The target is a ParB/RepB/Spo0J family partition protein from Nostoc, and the sequence used here may be just one domain of it. The binding site is mostly helical: two helices provide much of the surface, with a short helical stretch near the N-terminus and some loop residues alongside. The binder is a nanobody (VHH), numbered sequentially along its chain, as is the target, with no antibody numbering scheme. All structures and changes in binding described here come from computation, and none has been observed in an experiment.

Target sequence: MTNIQIKERKVTELHPHPKNDSIYGDEDIEQLAQDIERSKWVKPLIVTPEGTIISEHRRWKAVSSLGWVTVPVEEKEFTDEIAELEALLVLVK

Starting nanobody: EVQLLESGGGLVQAGDSLRLSCAASGRTDNVFITGWFRQAPGKEREFVAAIRRILRTTYYADSVKGRFTISRDNAKNTVYLQMNSLKPEDTAIYYCAAGGGLSSDFLYYPENWQYWGQGTQVTVSS

In silico complex, binder last:
Amino acid sequence: MTNIQIKERKVTELHPHPKNDSIYGDEDIEQLAQDIERSKWVKPLIVTPEGTIISEHRRWKAVSSLGWVTVPVEEKEFTDEIAELEALLVLVK
Amino acid sequence: EVQLLESGGGLVQAGDSLRLSCAASGRTDNVFITGWFRQAPGKEREFVAAIRRILRTTYYADSVKGRFTISRDNAKNTVYLQMNSLKPEDTAIYYCAAGGGLSSDFLYYPENWQYWGQGTQVTVSS
């Protein structure tokens, strides 16, 4: 049973999922980075305990570029690789 | 692994200009800030300037504000330091440095930067 907890993780401990095929140019991230800089808020990323990003890869890039030390995350463990890949496909958008 | 290659150093006279370049190669997708430090003989390595990747926010040490300009060419993955009105006290080895998500409070400390070049000598004679 997975418990949902929002916590802060160091931005530098997080890394893109190796099967994330989305390619984000810096220009694709610029407006998001401006919005986050003004609001000082970002919705929690979904990550594994190992720091693999499952959702919100663009937000991770934006806060990294803005120099945030930590970012809010929801850690989720997946029982197998198929469940993790399904989450990646559903949540990456 | 990220490699940083500096170029553009040399010997100049006071009042002259130089432009340093730092080309990044390798796995640069996690590099979000690039900057310059310098080290004069007998002194600690000190922060000079930095530029962030996406919004290109710049930071300068007080001693170089108005004289140095940092800029970035994202297509070439290269950061430049234009050094104008050079003074003898600018004499140092200049090091390119790069890192991930560094907050502005941590930029001035060399130990917080993840990748380093080998340095390029800048000498400014009177």
């Amino acid at each position: 049973m997975t418990n949902i907890q929002i916590k802060e993780r160091k931005v530098t401990e997080l890394h893109p999922h190796p099967k994330n095929d989305s390619i984000y140019g810096d220009e694709d991230i610029e407006q998001l980075a401006q919005d986050i800089e003004r609001s000082k808020w970002v919705k929690p990323l979904i990550v594994t305990p190992e720091g693999t990003i499952i959702s919100e890869h663009r937000r991770w890039k934006a806060v990294s570029s803005l120099g945030w030390v930590t970012v809010p995350v929801e850690e989720k463990e997946f029982t197998d690789e198929i469940a993790e890949l399904e989450a990646l496909l559903v949540l990456v958008k | 692994e990220v490699q940083l290659l500096e170029s553009g150093g040399g010997l100049v006279q006071a009042g002259d200009s130089l432009r340093l370049s730092c080309a990044a190669s390798g796995r640069t997708d996690n590099v979000f800030i690039t900057g310059w430090f310098r080290q004069a003989p007998g002194k600690e390595r000190e922060f000079v300037a930095a530029i962030r990747r996406i919004l290109r926010t710049t930071y300068y040490a007080d001693s170089v504000k108005g004289r140095f300009t940092i800029s970035r060419d994202n297509a070439k993955n290269t950061v430049y330091l234009q050094m104008n009105s050079l003074k003898p006290e600018d004499t140092a080895i200049y090091y390119c440095a790069a890192g991930g998500g560094l907050s502005s409070d941590f930029l001035y400390y060399p130990e917080n930067w993840q990748y380093w070049g080998q340095g390029t000598q800048v000498t400014v004679s009177s």

In the starting model, CDR1 faces one target helix, with N30 against the target's W60 and F32 against its W60, K61, S64 and S65. CDR2 reaches across to the other helix. Its R53 forms a salt bridge with target D26, and L55 rests on target A33 and Q34. Between them, the binder's I54 touches target D26, I29, E30 and S65, with a backbone hydrogen bond to S65, while its R52 lies against target L66. Each mutant is made from the current lead, the best design so far, and compared with it. Mutations always refer to the nanobody.

The double mutant N30W, F32A in CDR1 ranks far worse than the starting design. Both original side chains lie against target W60, and F32 also covers K61, S64 and S65. The mutant cannot be placed on the target with confidence, so there are no new contacts to read. Alanine removes a broad ring and tryptophan adds bulk nearby, and either could be responsible.

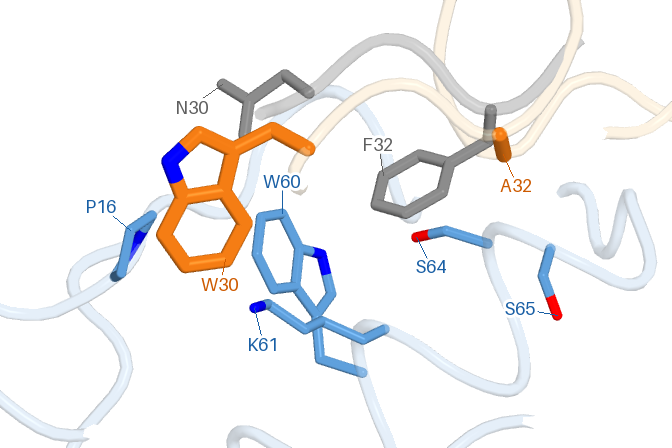
F32A and N30W near target P16, W60, K61, S64 and S65, with old side chains in gray, new ones in orange and target residues in blue. In every panel, a dashed line is a polar contact in that particular model; the text counts only contacts that most of the models share.

F32T on its own is expected to be a weaker binder. Threonine is short, branched and partly polar, and again no reliable complex emerges. The likely reason is that it cannot cover the stretch from target W60 to S65 as a phenyl ring does.

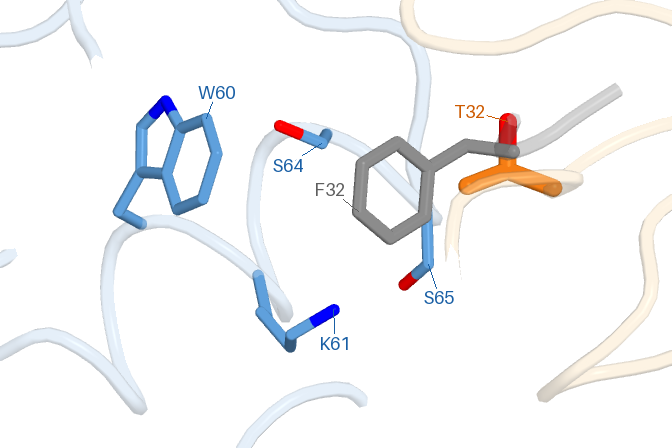
F32T beside target W60, K61, S64 and S65.

F106I, in CDR3, leaves the prediction about where it was. The phenylalanine only grazes target V69, and isoleucine makes no lasting contact. With so little to lose, the exchange seems to matter little, and the starting design remains the current lead.

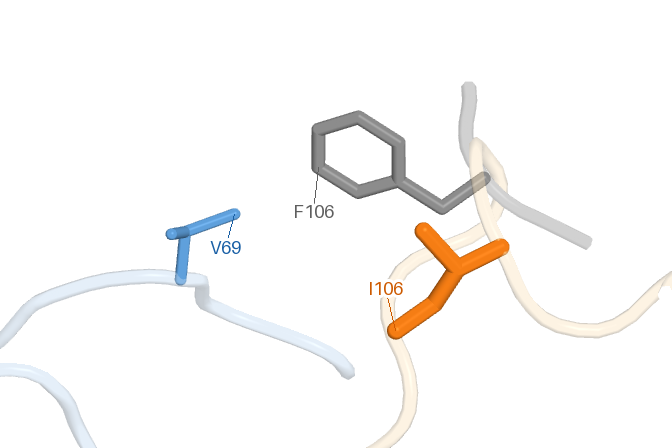
F106I with target V69.

F32W comes out ahead in the prediction. Tryptophan keeps the contacts with target K61, S64 and S65, but trades W60 for I29 on the other helix. In CDR2, the binder's L55 also picks up target E37 and L66. The larger indole ring plausibly spans the space between the helices better than a phenyl ring can. This mutant becomes the current lead, and W32 is carried forward.

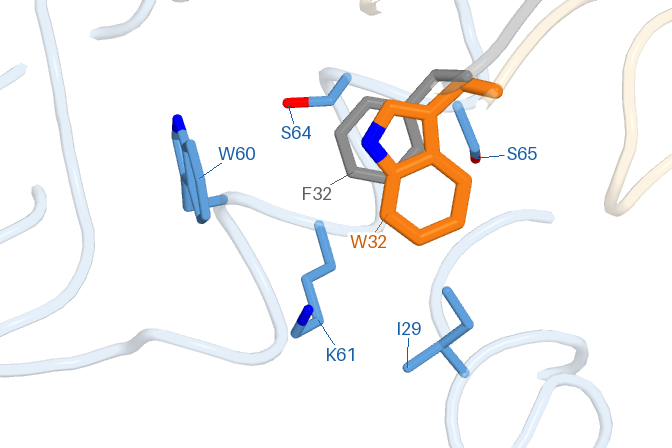
F32W among target I29, W60, K61, S64 and S65.

With G100N in CDR3, the ranking is essentially unchanged. Glycine has no consistent contact with the target, and asparagine merely brushes its T12 and S64. There appears to be room for a side chain here, but this one finds no firm partner, and it is not kept.

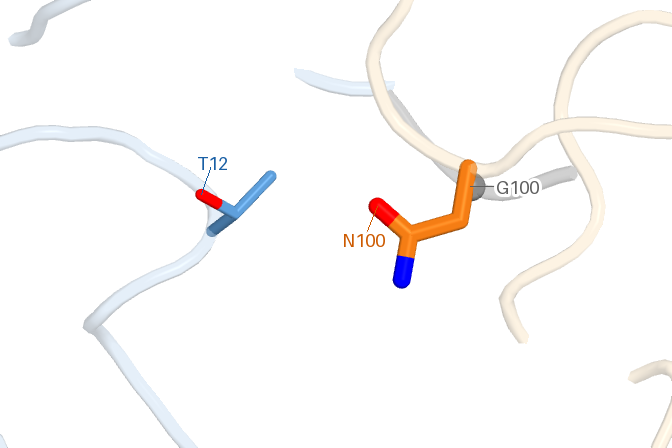
G100N next to target T12.

D29S in CDR1 also ranks level with the current lead. The binder's aspartate forms a salt bridge with target K61, whereas serine has no regular partner. A salt bridge can look important and yet contribute little, because charged groups give up favorable interactions with water in order to pair. That may be the case here. The lead keeps D29.

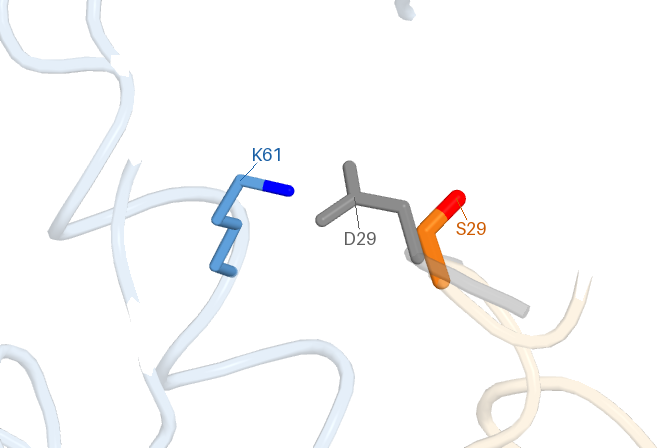
D29S and target K61.

W32D is computed to be strongly unfavorable. The ring that lies against target I29, K61, S64 and S65 gives way to a small, charged group, and the model no longer settles on a binding arrangement. One might expect aspartate to pair with K61, but the result suggests that this spot needs broad nonpolar coverage more than a complementary charge.

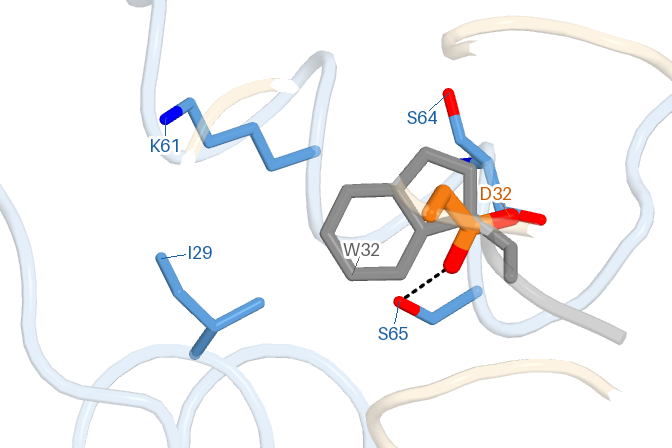
W32D with target I29, K61, S64 and S65.

Combining N30R in CDR1 with R52L in CDR2 puts the design far behind in the prediction. In the current lead, the binder's N30 hydrogen-bonds to target K61 and its R52 rests against target L66. The mutant has no dependable placement. An arginine near K61 could be repelled, and leucine may lack the reach of R52, but the two effects cannot be separated.

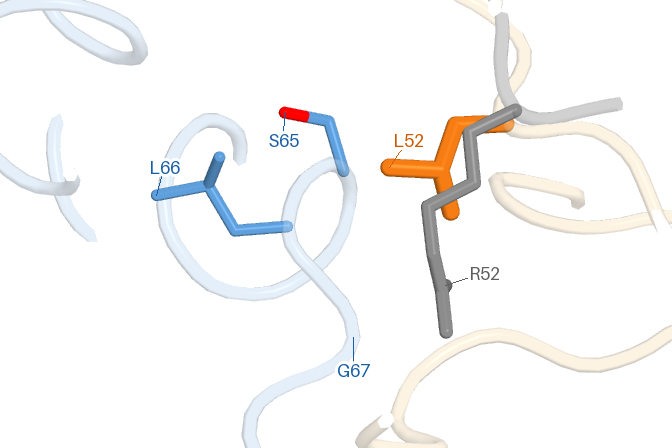
R52L near target S65, L66 and G67.

G101Y in CDR3 ranks much worse. Glycine sits close to target T12, S64, G67 and W68, touching them only lightly, while tyrosine presses against V11, T12 and S64. Firmer contact therefore does not guarantee a better prediction. The contacts alone do not explain the loss, though a large ring may hold the loop away from target G67 and W68.

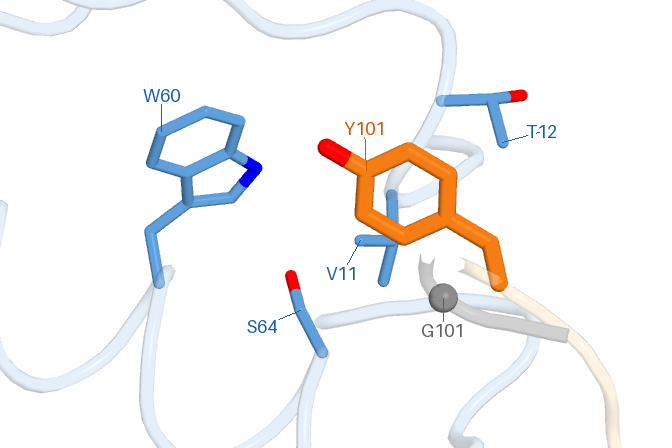
G101Y with target V11, T12, W60 and S64.

S104A, further along CDR3, is computed to be roughly neutral. Neither serine nor alanine engages the target consistently, so the hydroxyl seems to have no role in the interface. The current lead stays as it is.

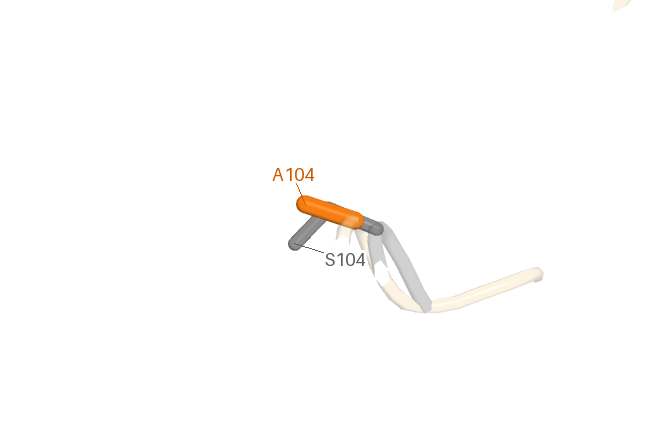
S104A, with no target residue close enough to be drawn.

R53G in CDR2 is expected to be a much weaker binder. Arginine both lies against target D26 and forms a salt bridge with it; with glycine, the complex becomes uncertain. Compare this with D29S, where losing a salt bridge makes little difference. The pairing with D26 may be a more important anchor, although glycine also removes the whole side chain and can make the loop more flexible.

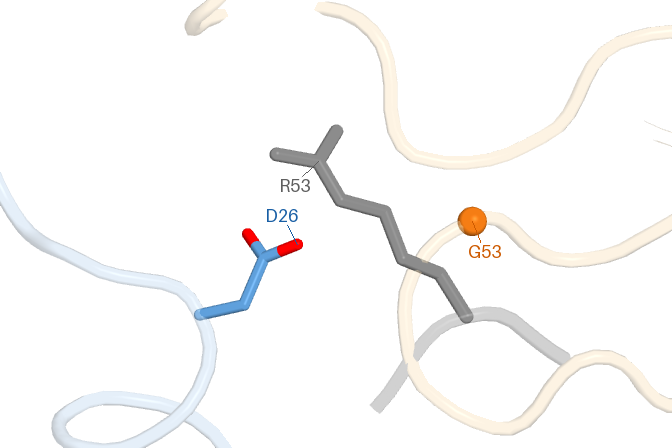
R53G and target D26.

The pair W32F, S104A ranks worse than the current lead. Phenylalanine returns to target W60 and lets go of I29, and the binder's L55 loses target E37. Hydrogen bonds appear from the binder's R52 and I54 to target S65, but evidently do not compensate. Position 104 still stays clear of the target. Since S104A alone is neutral on this same lead, the loss most likely comes from giving up tryptophan.

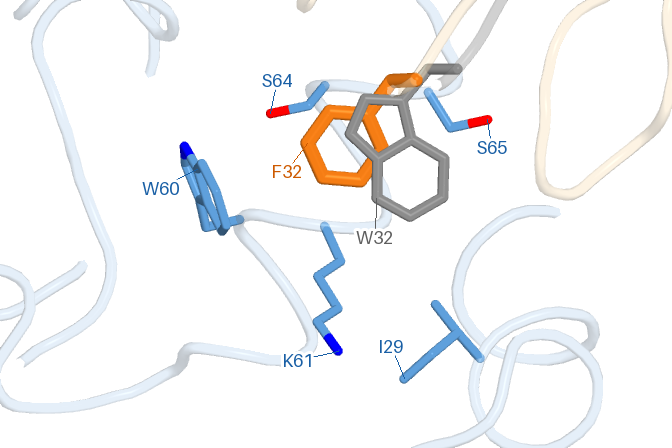
W32F among target I29, W60, K61, S64 and S65.

R53Y with L55H, both in CDR2, is computed to be highly unfavorable. The changes replace the arginine paired with target D26 and the leucine lying against target A33, Q34, E37 and L66, and no trustworthy complex is found. Tyrosine cannot form the salt bridge, which would fit the R53G result, but histidine may contribute as well.

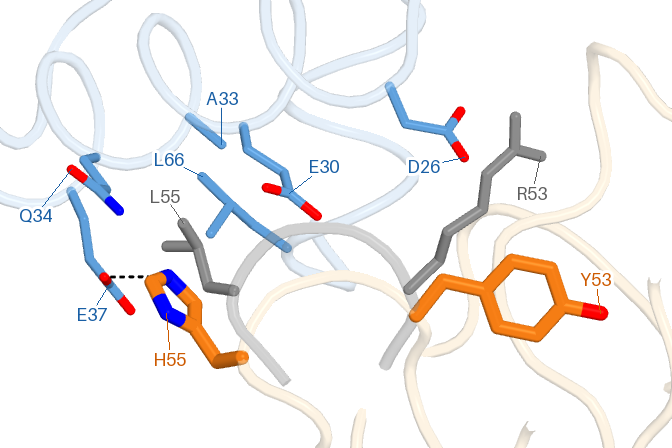
L55H and R53Y with target D26, E30, A33, Q34, E37 and L66.

L55Q in CDR2 together with G101S in CDR3 is expected to be a stronger binder. Glutamine leaves target A33, Q34 and E37, stays against L66, and now touches and hydrogen-bonds to S65. Serine turns the light contacts of glycine into a closer fit against target V11 and S64, with a hydrogen bond to the backbone of W68.

Other nanobody residues adjust too. S103 forms a backbone-to-backbone hydrogen bond with target G67, and N30 regains target W60. R52 leaves target L66, and R53 keeps its salt bridge to target D26 without lying as closely against it. Well-placed polar groups along the end of the helix and the following loop offer a plausible explanation for the gain, but neither mutation is tested alone, so neither can take the credit. Both are carried forward with W32 in the new current lead.

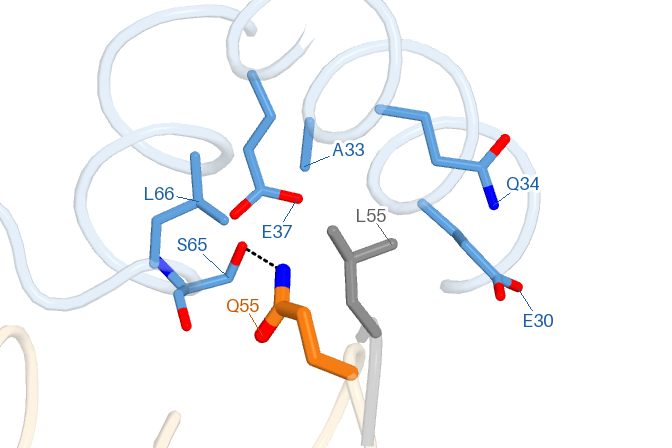
L55Q with target E30, A33, Q34, E37, S65 and L66.

W32H falls far behind in the prediction. The contacts of tryptophan with target I29, K61, S64 and S65 have no counterpart to examine, because the mutant's position on the target is unresolved. Histidine is aromatic, but it is smaller and more polar than tryptophan or phenylalanine. Having a ring is apparently not enough.

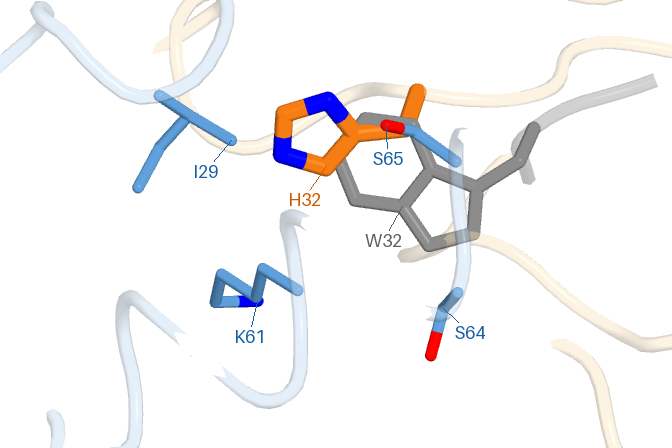
W32H beside target I29, K61, S64 and S65.

L102F in CDR3 ranks far worse. Leucine only skims target G67, and phenylalanine finds no stable contact, so the informative changes lie elsewhere. The binder's S101 loses target V11 and gains contact with S65, including a hydrogen bond to its backbone. W32 loses target I29, N30 loses target W60, and R53 settles back against target D26. This pattern suggests that a residue with little direct contact can still determine how the nanobody sits.

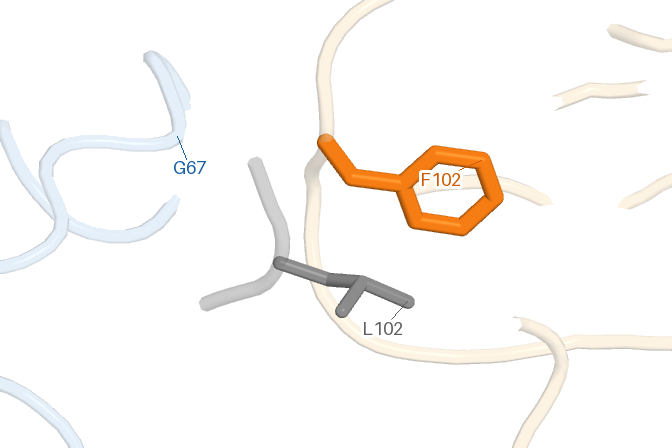
L102F near target G67.

D29E in CDR1 plus S101N in CDR3 is expected to be a far weaker binder. The longer glutamate only brushes target K61 in place of the salt bridge. Asparagine keeps the contacts of serine, adds target T12 and G67, and hydrogen-bonds to the backbone of V63 as well as W68. However, the binder's S103 loses its backbone bond to target G67. The earlier tolerance of D29S casts suspicion on asparagine, which may push the loop out of position, but the pair does not isolate it.

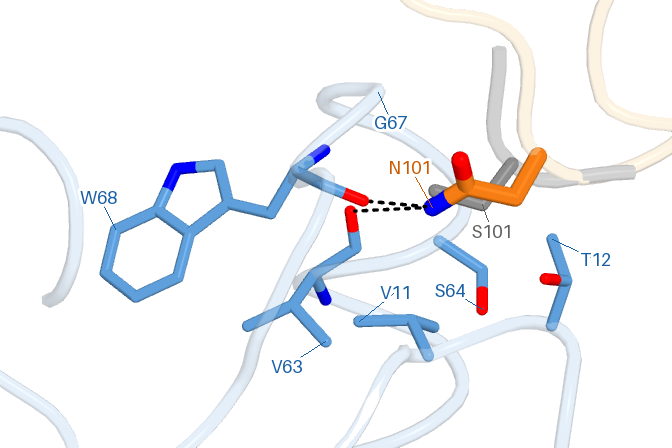
S101N among target V11, T12, V63, S64, G67 and W68.

W32T combined with L102H comes out far behind in the prediction. Tryptophan's contacts with target I29, K61, S64 and S65 and leucine's light touch on target G67 give way to a complex too uncertain to interpret. Both positions have already proved sensitive to single mutations, so either change or both could be at fault.

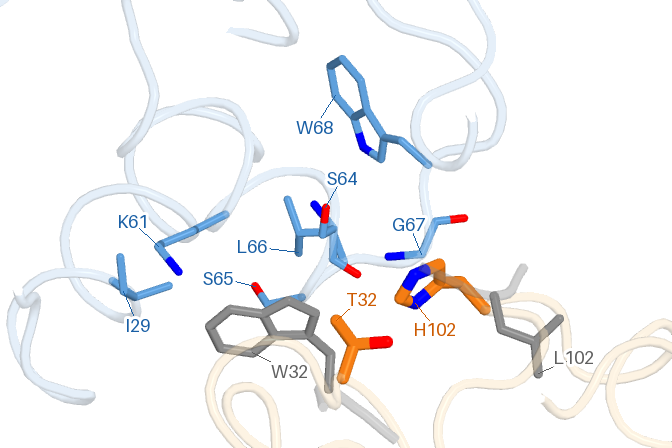
W32T and L102H laid onto the earlier design's pose, with target I29, K61, S64, S65, L66, G67 and W68.

The best design overall carries F32W, L55Q and G101S. It ranks far better than the starting nanobody, and its interface is predicted with confidence.

Final nanobody: EVQLLESGGGLVQAGDSLRLSCAASGRTDNVWITGWFRQAPGKEREFVAAIRRIQRTTYYADSVKGRFTISRDNAKNTVYLQMNSLKPEDTAIYYCAAGGSLSSDFLYYPENWQYWGQGTQVTVSS

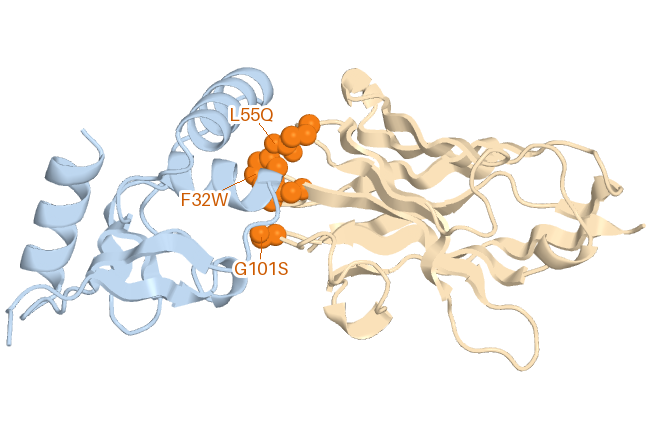
The whole final complex, with the target in pale blue, the binder in pale orange and the side chains that differ from the start as orange spheres.

For this target, the predictions favor a large, mostly nonpolar aromatic side chain at binder position 32, against target I29, K61, S64 and S65. Tryptophan does best and phenylalanine next, while small, polar or charged replacements do poorly. In CDR2, they favor keeping R53 paired with target D26. The neighboring I54 contacts both target helices, although its importance is untested. They also favor, as a pair, glutamine at 55 hydrogen-bonding to target S65 and a small serine at 101 reaching the backbone of target W68, an arrangement in which the binder's S103 bonds to the backbone of target G67.

The predictions argue against bulk at binder position 101 and against replacing L102 with phenylalanine. N30 and R52 are safest left alone, though they are changed only in double mutants. Binder positions 29, 100, 104 and 106 each accept a single substitution with little computed effect. Added contacts are not enough in themselves: the favored side chains are those that fit while letting all three loops stay seated on the target.